Interviewer: The target is a plasmid stabilization protein from unclassified Candidatus Omnitrophota: MIQFLYKAKFKKLFLELSDQEKELVILADEEIRDYYVTGKASYGLRIKRLYSDKVEGEVFEARVSSSLRILWTKQKNEIIFALLGTHNDLQRFLKNL

The starting nanobody, numbered sequentially, is: QVQLVESGGGLAQAGGSLRLSCAASGRTSDTKVMAWFRQPPGKEREFVAAGLFSIGITYYADSVKGRFTISRDNAKNTVYLQMNSLKPEDTAVYYCAAMRKVMSTRPEDADYWGQGTQVTVSS

A model of the two together, with the target as the first chain:
Amino acid sequence: MIQFLYKAKFKKLFLELSDQEKELVILADEEIRDYYVTGKASYGLRIKRLYSDKVEGEVFEARVSSSLRILWTKQKNEIIFALLGTHNDLQRFLKNL
Amino acid sequence: QVQLVESGGGLAQAGGSLRLSCAASGRTSDTKVMAWFRQPPGKEREFVAAGLFSIGITYYADSVKGRFTISRDNAKNTVYLQMNSLKPEDTAVYYCAAMRKVMSTRPEDADYWGQGTQVTVSS
């Protein structure tokens, strides 16, 4: 029913992370996927909707660590993990769409 | 408790192909990485390939990159190692492993092991 997809850029950014950051991303990703199954998210994720005129559907971010965020889009039953980066990286990404 | 059972080993000629299978049973939710290691005759166990399949990331030892492919059958909880362009130096006992630690290539980081399957590549 719900499909979770990962963009190539997300995978590339993931591979560039430290081992500790990789583990934190996996935990955050699992919590986000779990949220779409259960409807309940931990406070630590701090899921936040972002607005963009250039994206069909909804754009979200969640906290992975103090300096690292995960960005995904949602359209119907499709969740696409698109970016990893700092708050500023995500703002730049959305601005340059 | 995770149990891993390898199969598909055997004899191959150089340049040939084999496909190894690793059937996993038990509680696998805590071990996110499935990997293949091998132990050549008289050598220590060495990394071959691994997959973090939830995110679709795979990684390989340089010696097998481009020749071996790790994959997973989502329906059967089974991991495969497709081995193409086999060389005599690929001769080893191949072990399936399950690991919690991501991106690791160290045998010490494996949480569970299979019993191994012999692959022999003749020159």

Designer: All structures and effects here are predicted, not measured.

Interviewer: What does G56Q+I57E do in the binder's CDR2?

Designer: Predicted affinity falls. Originally, Gly56 grazes target Lys11, while Ile57 rests against target Phe14 and Leu15. The variant has no reliable pose, perhaps because glutamate brings charge to that hydrophobic patch.

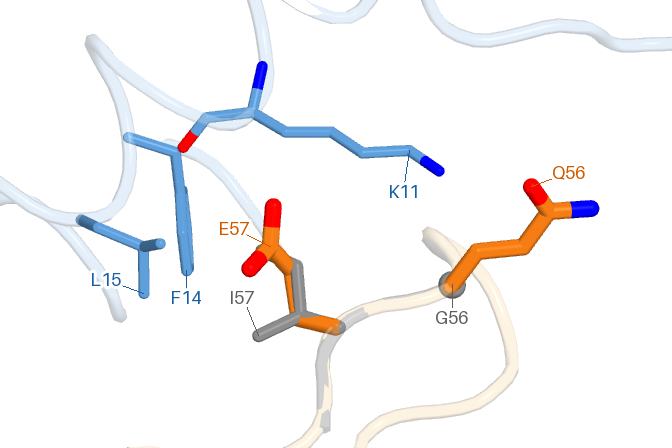
G56Q+I57E overlaid on the earlier pose, with old side chains gray, new ones orange, and target Lys11, Phe14 and Leu15 blue. Throughout, dashed lines are the polar contacts of just the one model drawn; the text follows the consensus of the predictions, so the two can differ.

Interviewer: And I55H+I57L, in the same loop?

Designer: It is predicted to bind worse. Binder Ile55 normally lies against target Tyr6. Histidine is more polar and leucine branches differently, but without a trustworthy pose, neither can be singled out.

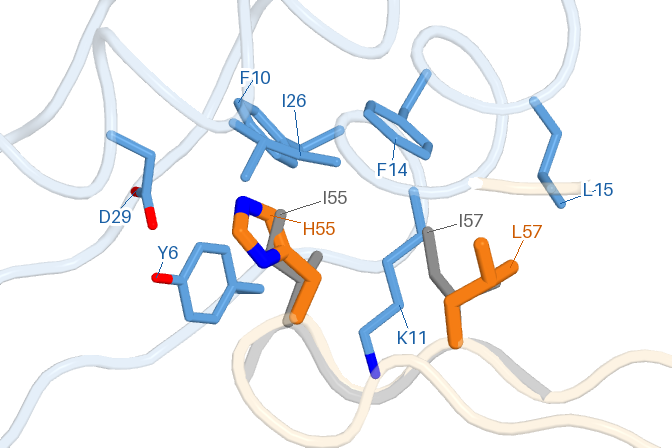
I55H+I57L overlaid on the earlier pose, near target Tyr6, Phe14 and Leu15.

Interviewer: What about G56Y+I57V?

Designer: Predicted affinity is lower, and the binder's placement is uncertain. Tyrosine may crowd the loop near target Lys11, while valine offers target Phe14 and Leu15 less surface.

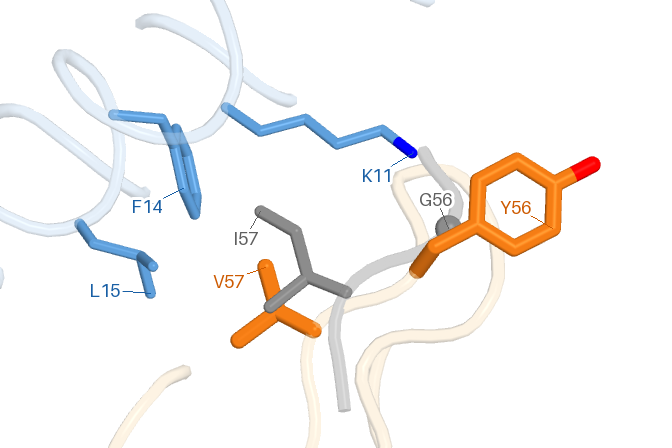
G56Y+I57V beside target Lys11, Phe14 and Leu15.

Interviewer: How does M103D fare in CDR3?

Designer: The predicted effect is negative. Methionine lies against target Leu15 and Lys22, and a short, charged aspartate probably cannot replace that packing, even near a lysine. No dependable pose emerges.

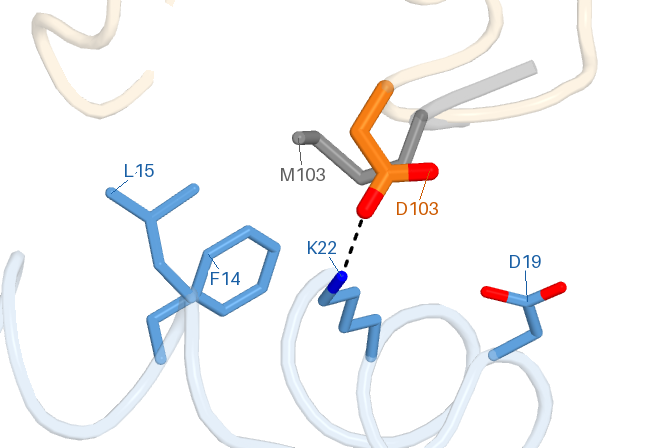
M103D with target Leu15, Asp19 and Lys22.

Interviewer: What happens with L52I in CDR2?

Designer: Predicted affinity is essentially unchanged. Isoleucine meets target Phe14 and Ile26 as leucine does, consistent with their similar size and hydrophobicity. The starting design remains the template.

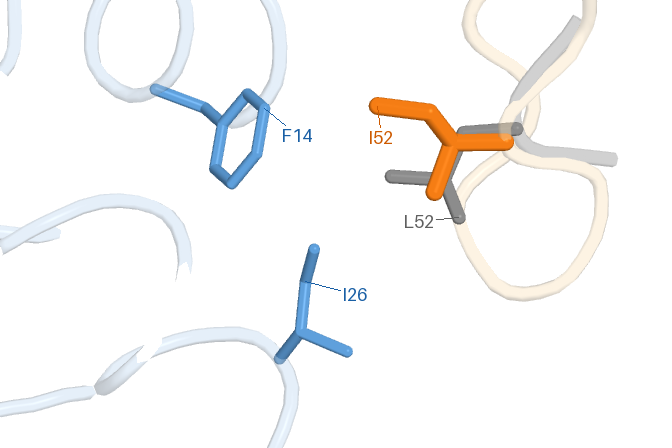
L52I beside target Phe14 and Ile26.

Interviewer: And L52F?

Designer: Predicted affinity falls, with no convincing pose. Phenylalanine is also hydrophobic, so its ring may simply be too bulky beside target Phe14 and Ile26.

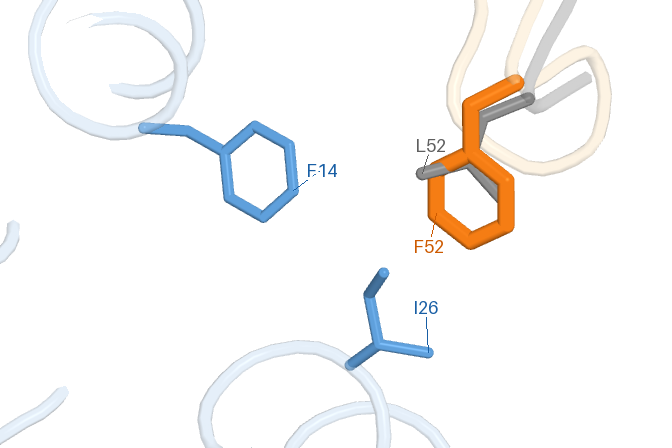
L52F beside target Phe14 and Ile26.

Interviewer: What does I57E do alone?

Designer: It is predicted to bind worse, and cannot be placed reliably. Glutamate is thus unfavorable even without G56Q, supporting the idea that target Phe14 and Leu15 prefer a nonpolar partner.

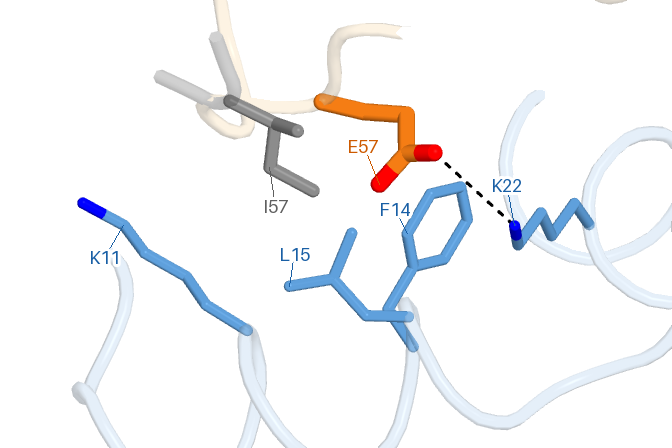
I57E near target Lys11, Phe14 and Leu15.

Interviewer: How about K32Y+V102I, spanning CDR1 and CDR3?

Designer: Predicted affinity is lower. In the template, Lys32 forms a salt bridge with target Glu30, and Val102 touches target Ile26. Removing the charge is a plausible cause, but the pose is uncertain and the larger isoleucine could contribute.

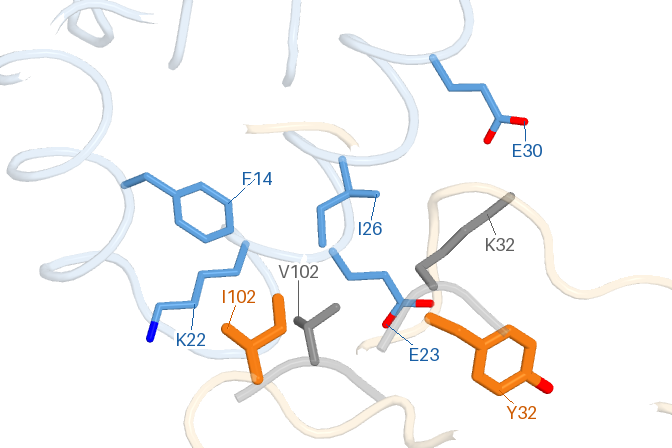
K32Y+V102I with target Glu23, Ile26 and Glu30.

Interviewer: What comes of L52Q+S54L?

Designer: Predicted affinity rises, making this the template. Ser54 only skims target Tyr6 and Arg33, whereas Leu54 settles against target Ile26 and Arg33. Binder Ile55 also gains target Ile26, and binder Val102 gains target Lys22 and Glu23. This packing may outweigh a loss at position 52, where glutamine leaves target Phe14 and hardly reaches Ile26.

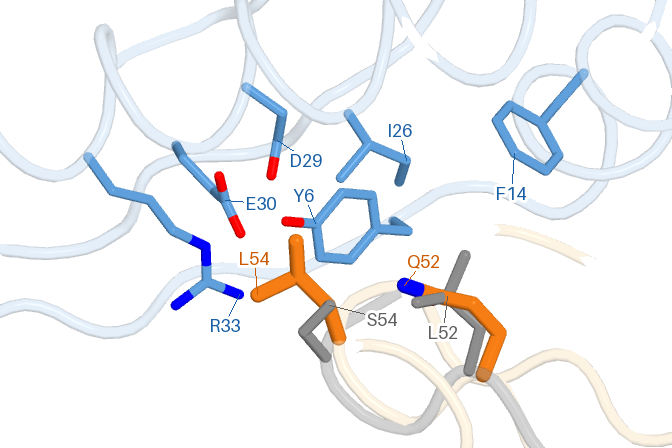
L52Q+S54L among target Phe14, Ile26 and Arg33.

Interviewer: From there, what does Q52I+I55T do?

Designer: Predicted affinity falls sharply, leaving no credible pose. The template's Ile55 nestles among target Tyr6, Phe10, Phe14 and Ile26. Since isoleucine is tolerated at 52 in the starting design, the smaller, polar threonine is the likelier cause, though it is not tested alone.

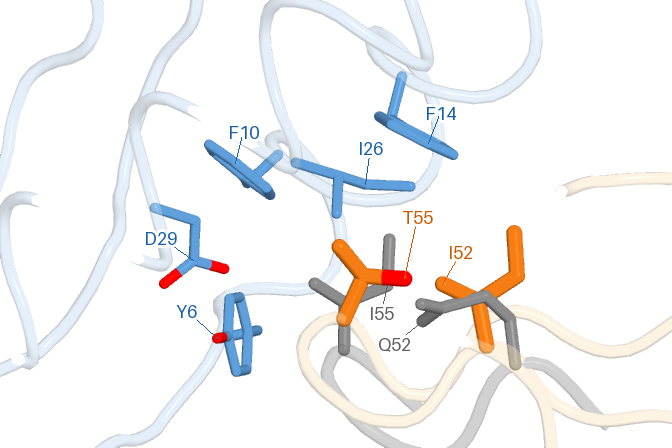
Q52I+I55T with target Tyr6, Phe10, Phe14 and Ile26.

Interviewer: And Q52E+V102I?

Designer: The predicted effect is strongly negative, and the pose is unresolved. Glutamate may put charge beside target Ile26, or isoleucine may overfill valine's place against target Lys22, Glu23 and Ile26.

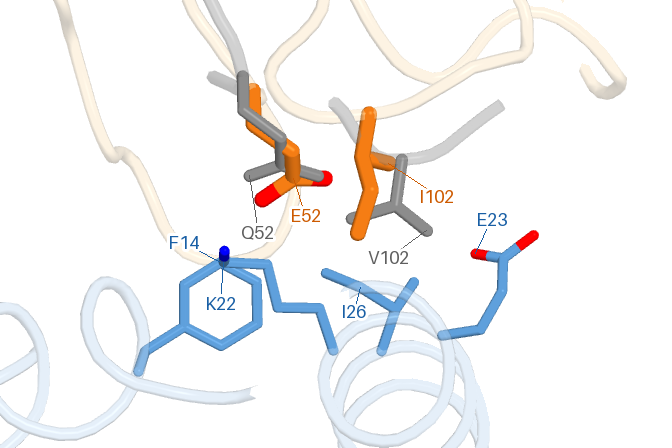
Q52E+V102I near target Lys22, Glu23 and Ile26.

Interviewer: How does L54M compare?

Designer: It is predicted to bind much worse. No reliable pose shows why, but leucine's compact branch may fit target Ile26 and Arg33 better than flexible methionine.

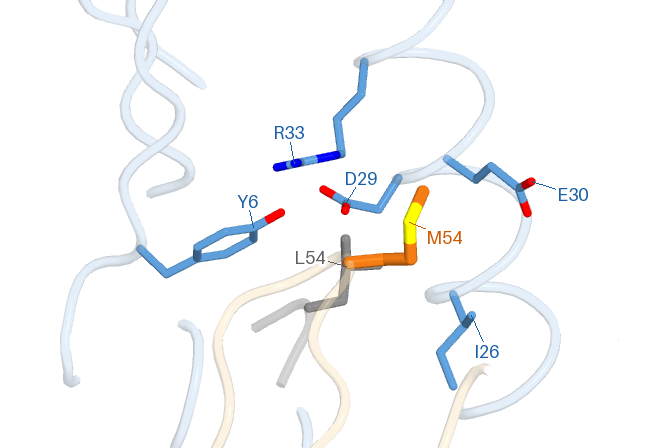
L54M beside target Ile26, Glu30 and Arg33.

Interviewer: What about G56P+I57L?

Designer: Predicted affinity is lower. Pro56 keeps the backbone hydrogen bond to target Lys11 and reaches target Tyr6. Leu57 retains target Phe14 and Leu15 and adds Lys11, while binder Leu54 gains a backbone hydrogen bond to target Tyr6. These added contacts do not explain the decline.

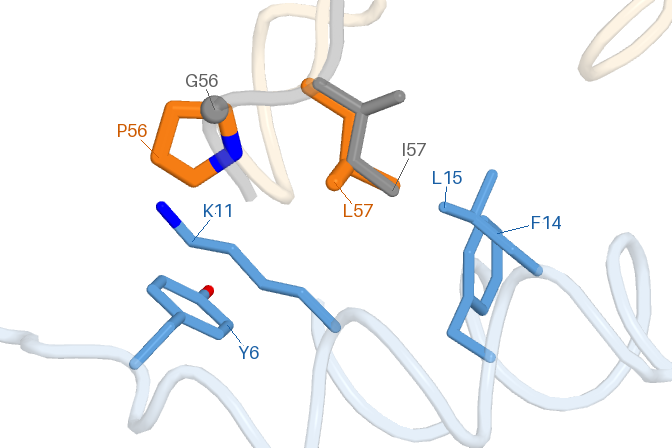
G56P+I57L with target Tyr6, Lys11, Phe14 and Leu15.

Interviewer: What does V33T do in CDR1?

Designer: The predicted effect is positive, so the mutation joins the template. Neither valine nor threonine touches the target consistently, but binder Leu54 gains a backbone hydrogen bond to target Arg33. The benefit may be indirect, through loop positioning.

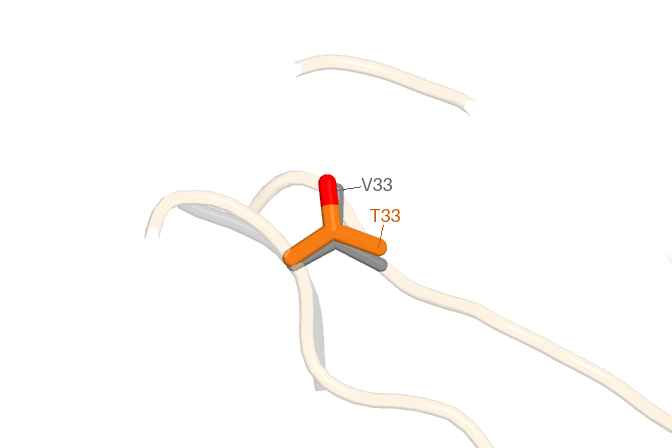
V33T, with no target residue close enough to draw.

Interviewer: And Q52R+L54Y?

Designer: Predicted affinity is far lower. The template's Gln52 now contacts target Ile26, and its Leu54 fits against target Ile26, Asp29, Glu30 and Arg33. Two larger side chains, one charged, may not fit there, although the variant's placement is uncertain.

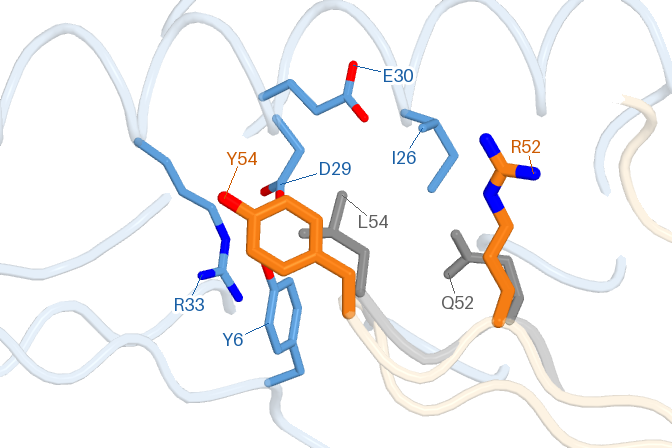
Q52R+L54Y overlaid on the earlier pose, near target Ile26, Asp29, Glu30 and Arg33.

Interviewer: How does T31I+Q52L fare?

Designer: Predicted affinity rises greatly, and this becomes the template. Leu52 covers target Phe14 as well as Ile26, which glutamine already reaches, and binder Lys32 gains contact with target Ile26. Position 31 in CDR1 has no lasting target contact before or after. Restored hydrophobic packing is a plausible reason, but an indirect contribution from Ile31 cannot be excluded.

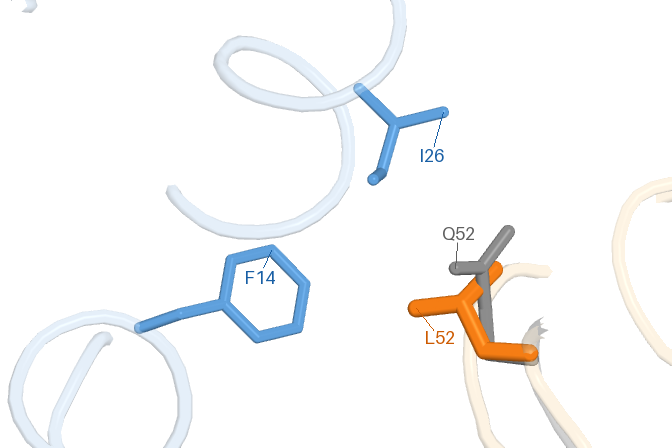
Q52L beside target Phe14 and Ile26.

Interviewer: What happens with G56K+V102A?

Designer: It is predicted to bind far worse. Lys56 keeps the backbone hydrogen bond to target Lys11 and adds a hydrogen bond to the backbone of target Phe4. Ala102 keeps its backbone bond to target Glu23 but loses valine's packing against Glu23 and Ile26. Binder Lys32 also loses its salt bridge, and binder Leu54 loses target Ile26. Together, these losses probably outweigh the new bond.

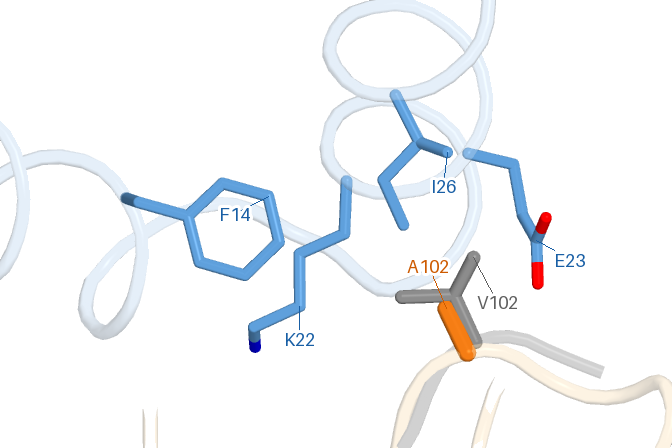
V102A near target Lys22, Glu23 and Ile26.

Interviewer: Which design is best overall?

Designer: The one carrying T31I+V33T+S54L, with Leu52 restored. Its predicted affinity is far higher than the starting design's, and its interface is modelled with confidence: QVQLVESGGGLAQAGGSLRLSCAASGRTSDIKTMAWFRQPPGKEREFVAAGLFLIGITYYADSVKGRFTISRDNAKNTVYLQMNSLKPEDTAVYYCAAMRKVMSTRPEDADYWGQGTQVTVSS

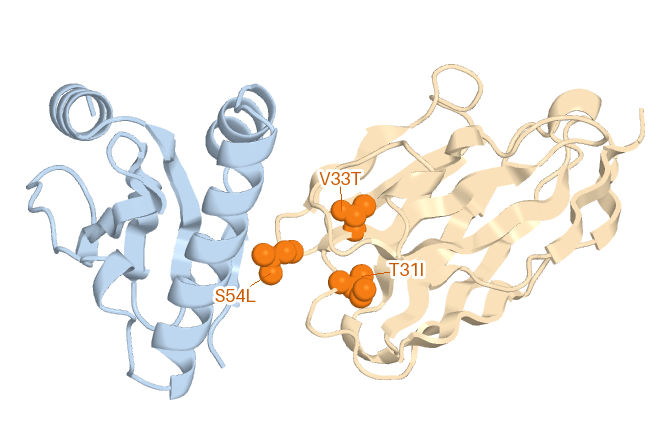
The final complex, with the target pale blue, the binder pale orange and side chains differing from the start as orange spheres.

Interviewer: What does this target want from a binder?

Designer: The predictions favor closely fitted aliphatic side chains against its helices. In CDR2, Leu52 covers target Phe14 and Ile26, and Leu54 meets target Ile26, Glu30 and Arg33. Ile55 sits against target Tyr6, Phe14 and Ile26, and Ile57 against target Lys11, Phe14 and Leu15. In CDR3, Val102 contacts target Glu23 and Ile26, while Met103 covers target Leu15 and Lys22.

Around that core, they favor binder Lys32 pairing with target Glu30, and backbone hydrogen bonds from binder Leu54, Gly56 and Val102 to target Arg33, Lys11 and Glu23, respectively. Binder Thr33, and possibly Ile31, appears to help indirectly.

They disfavor acidic residues at binder positions 57 and 103, phenylalanine at 52 and methionine at 54. Every variant replacing binder Lys32, Ile55, Gly56 or Val102 also has lower predicted affinity, though each carries a second mutation. Shape seems to matter alongside hydrophobicity, and extra contacts alone do not ensure better predicted binding.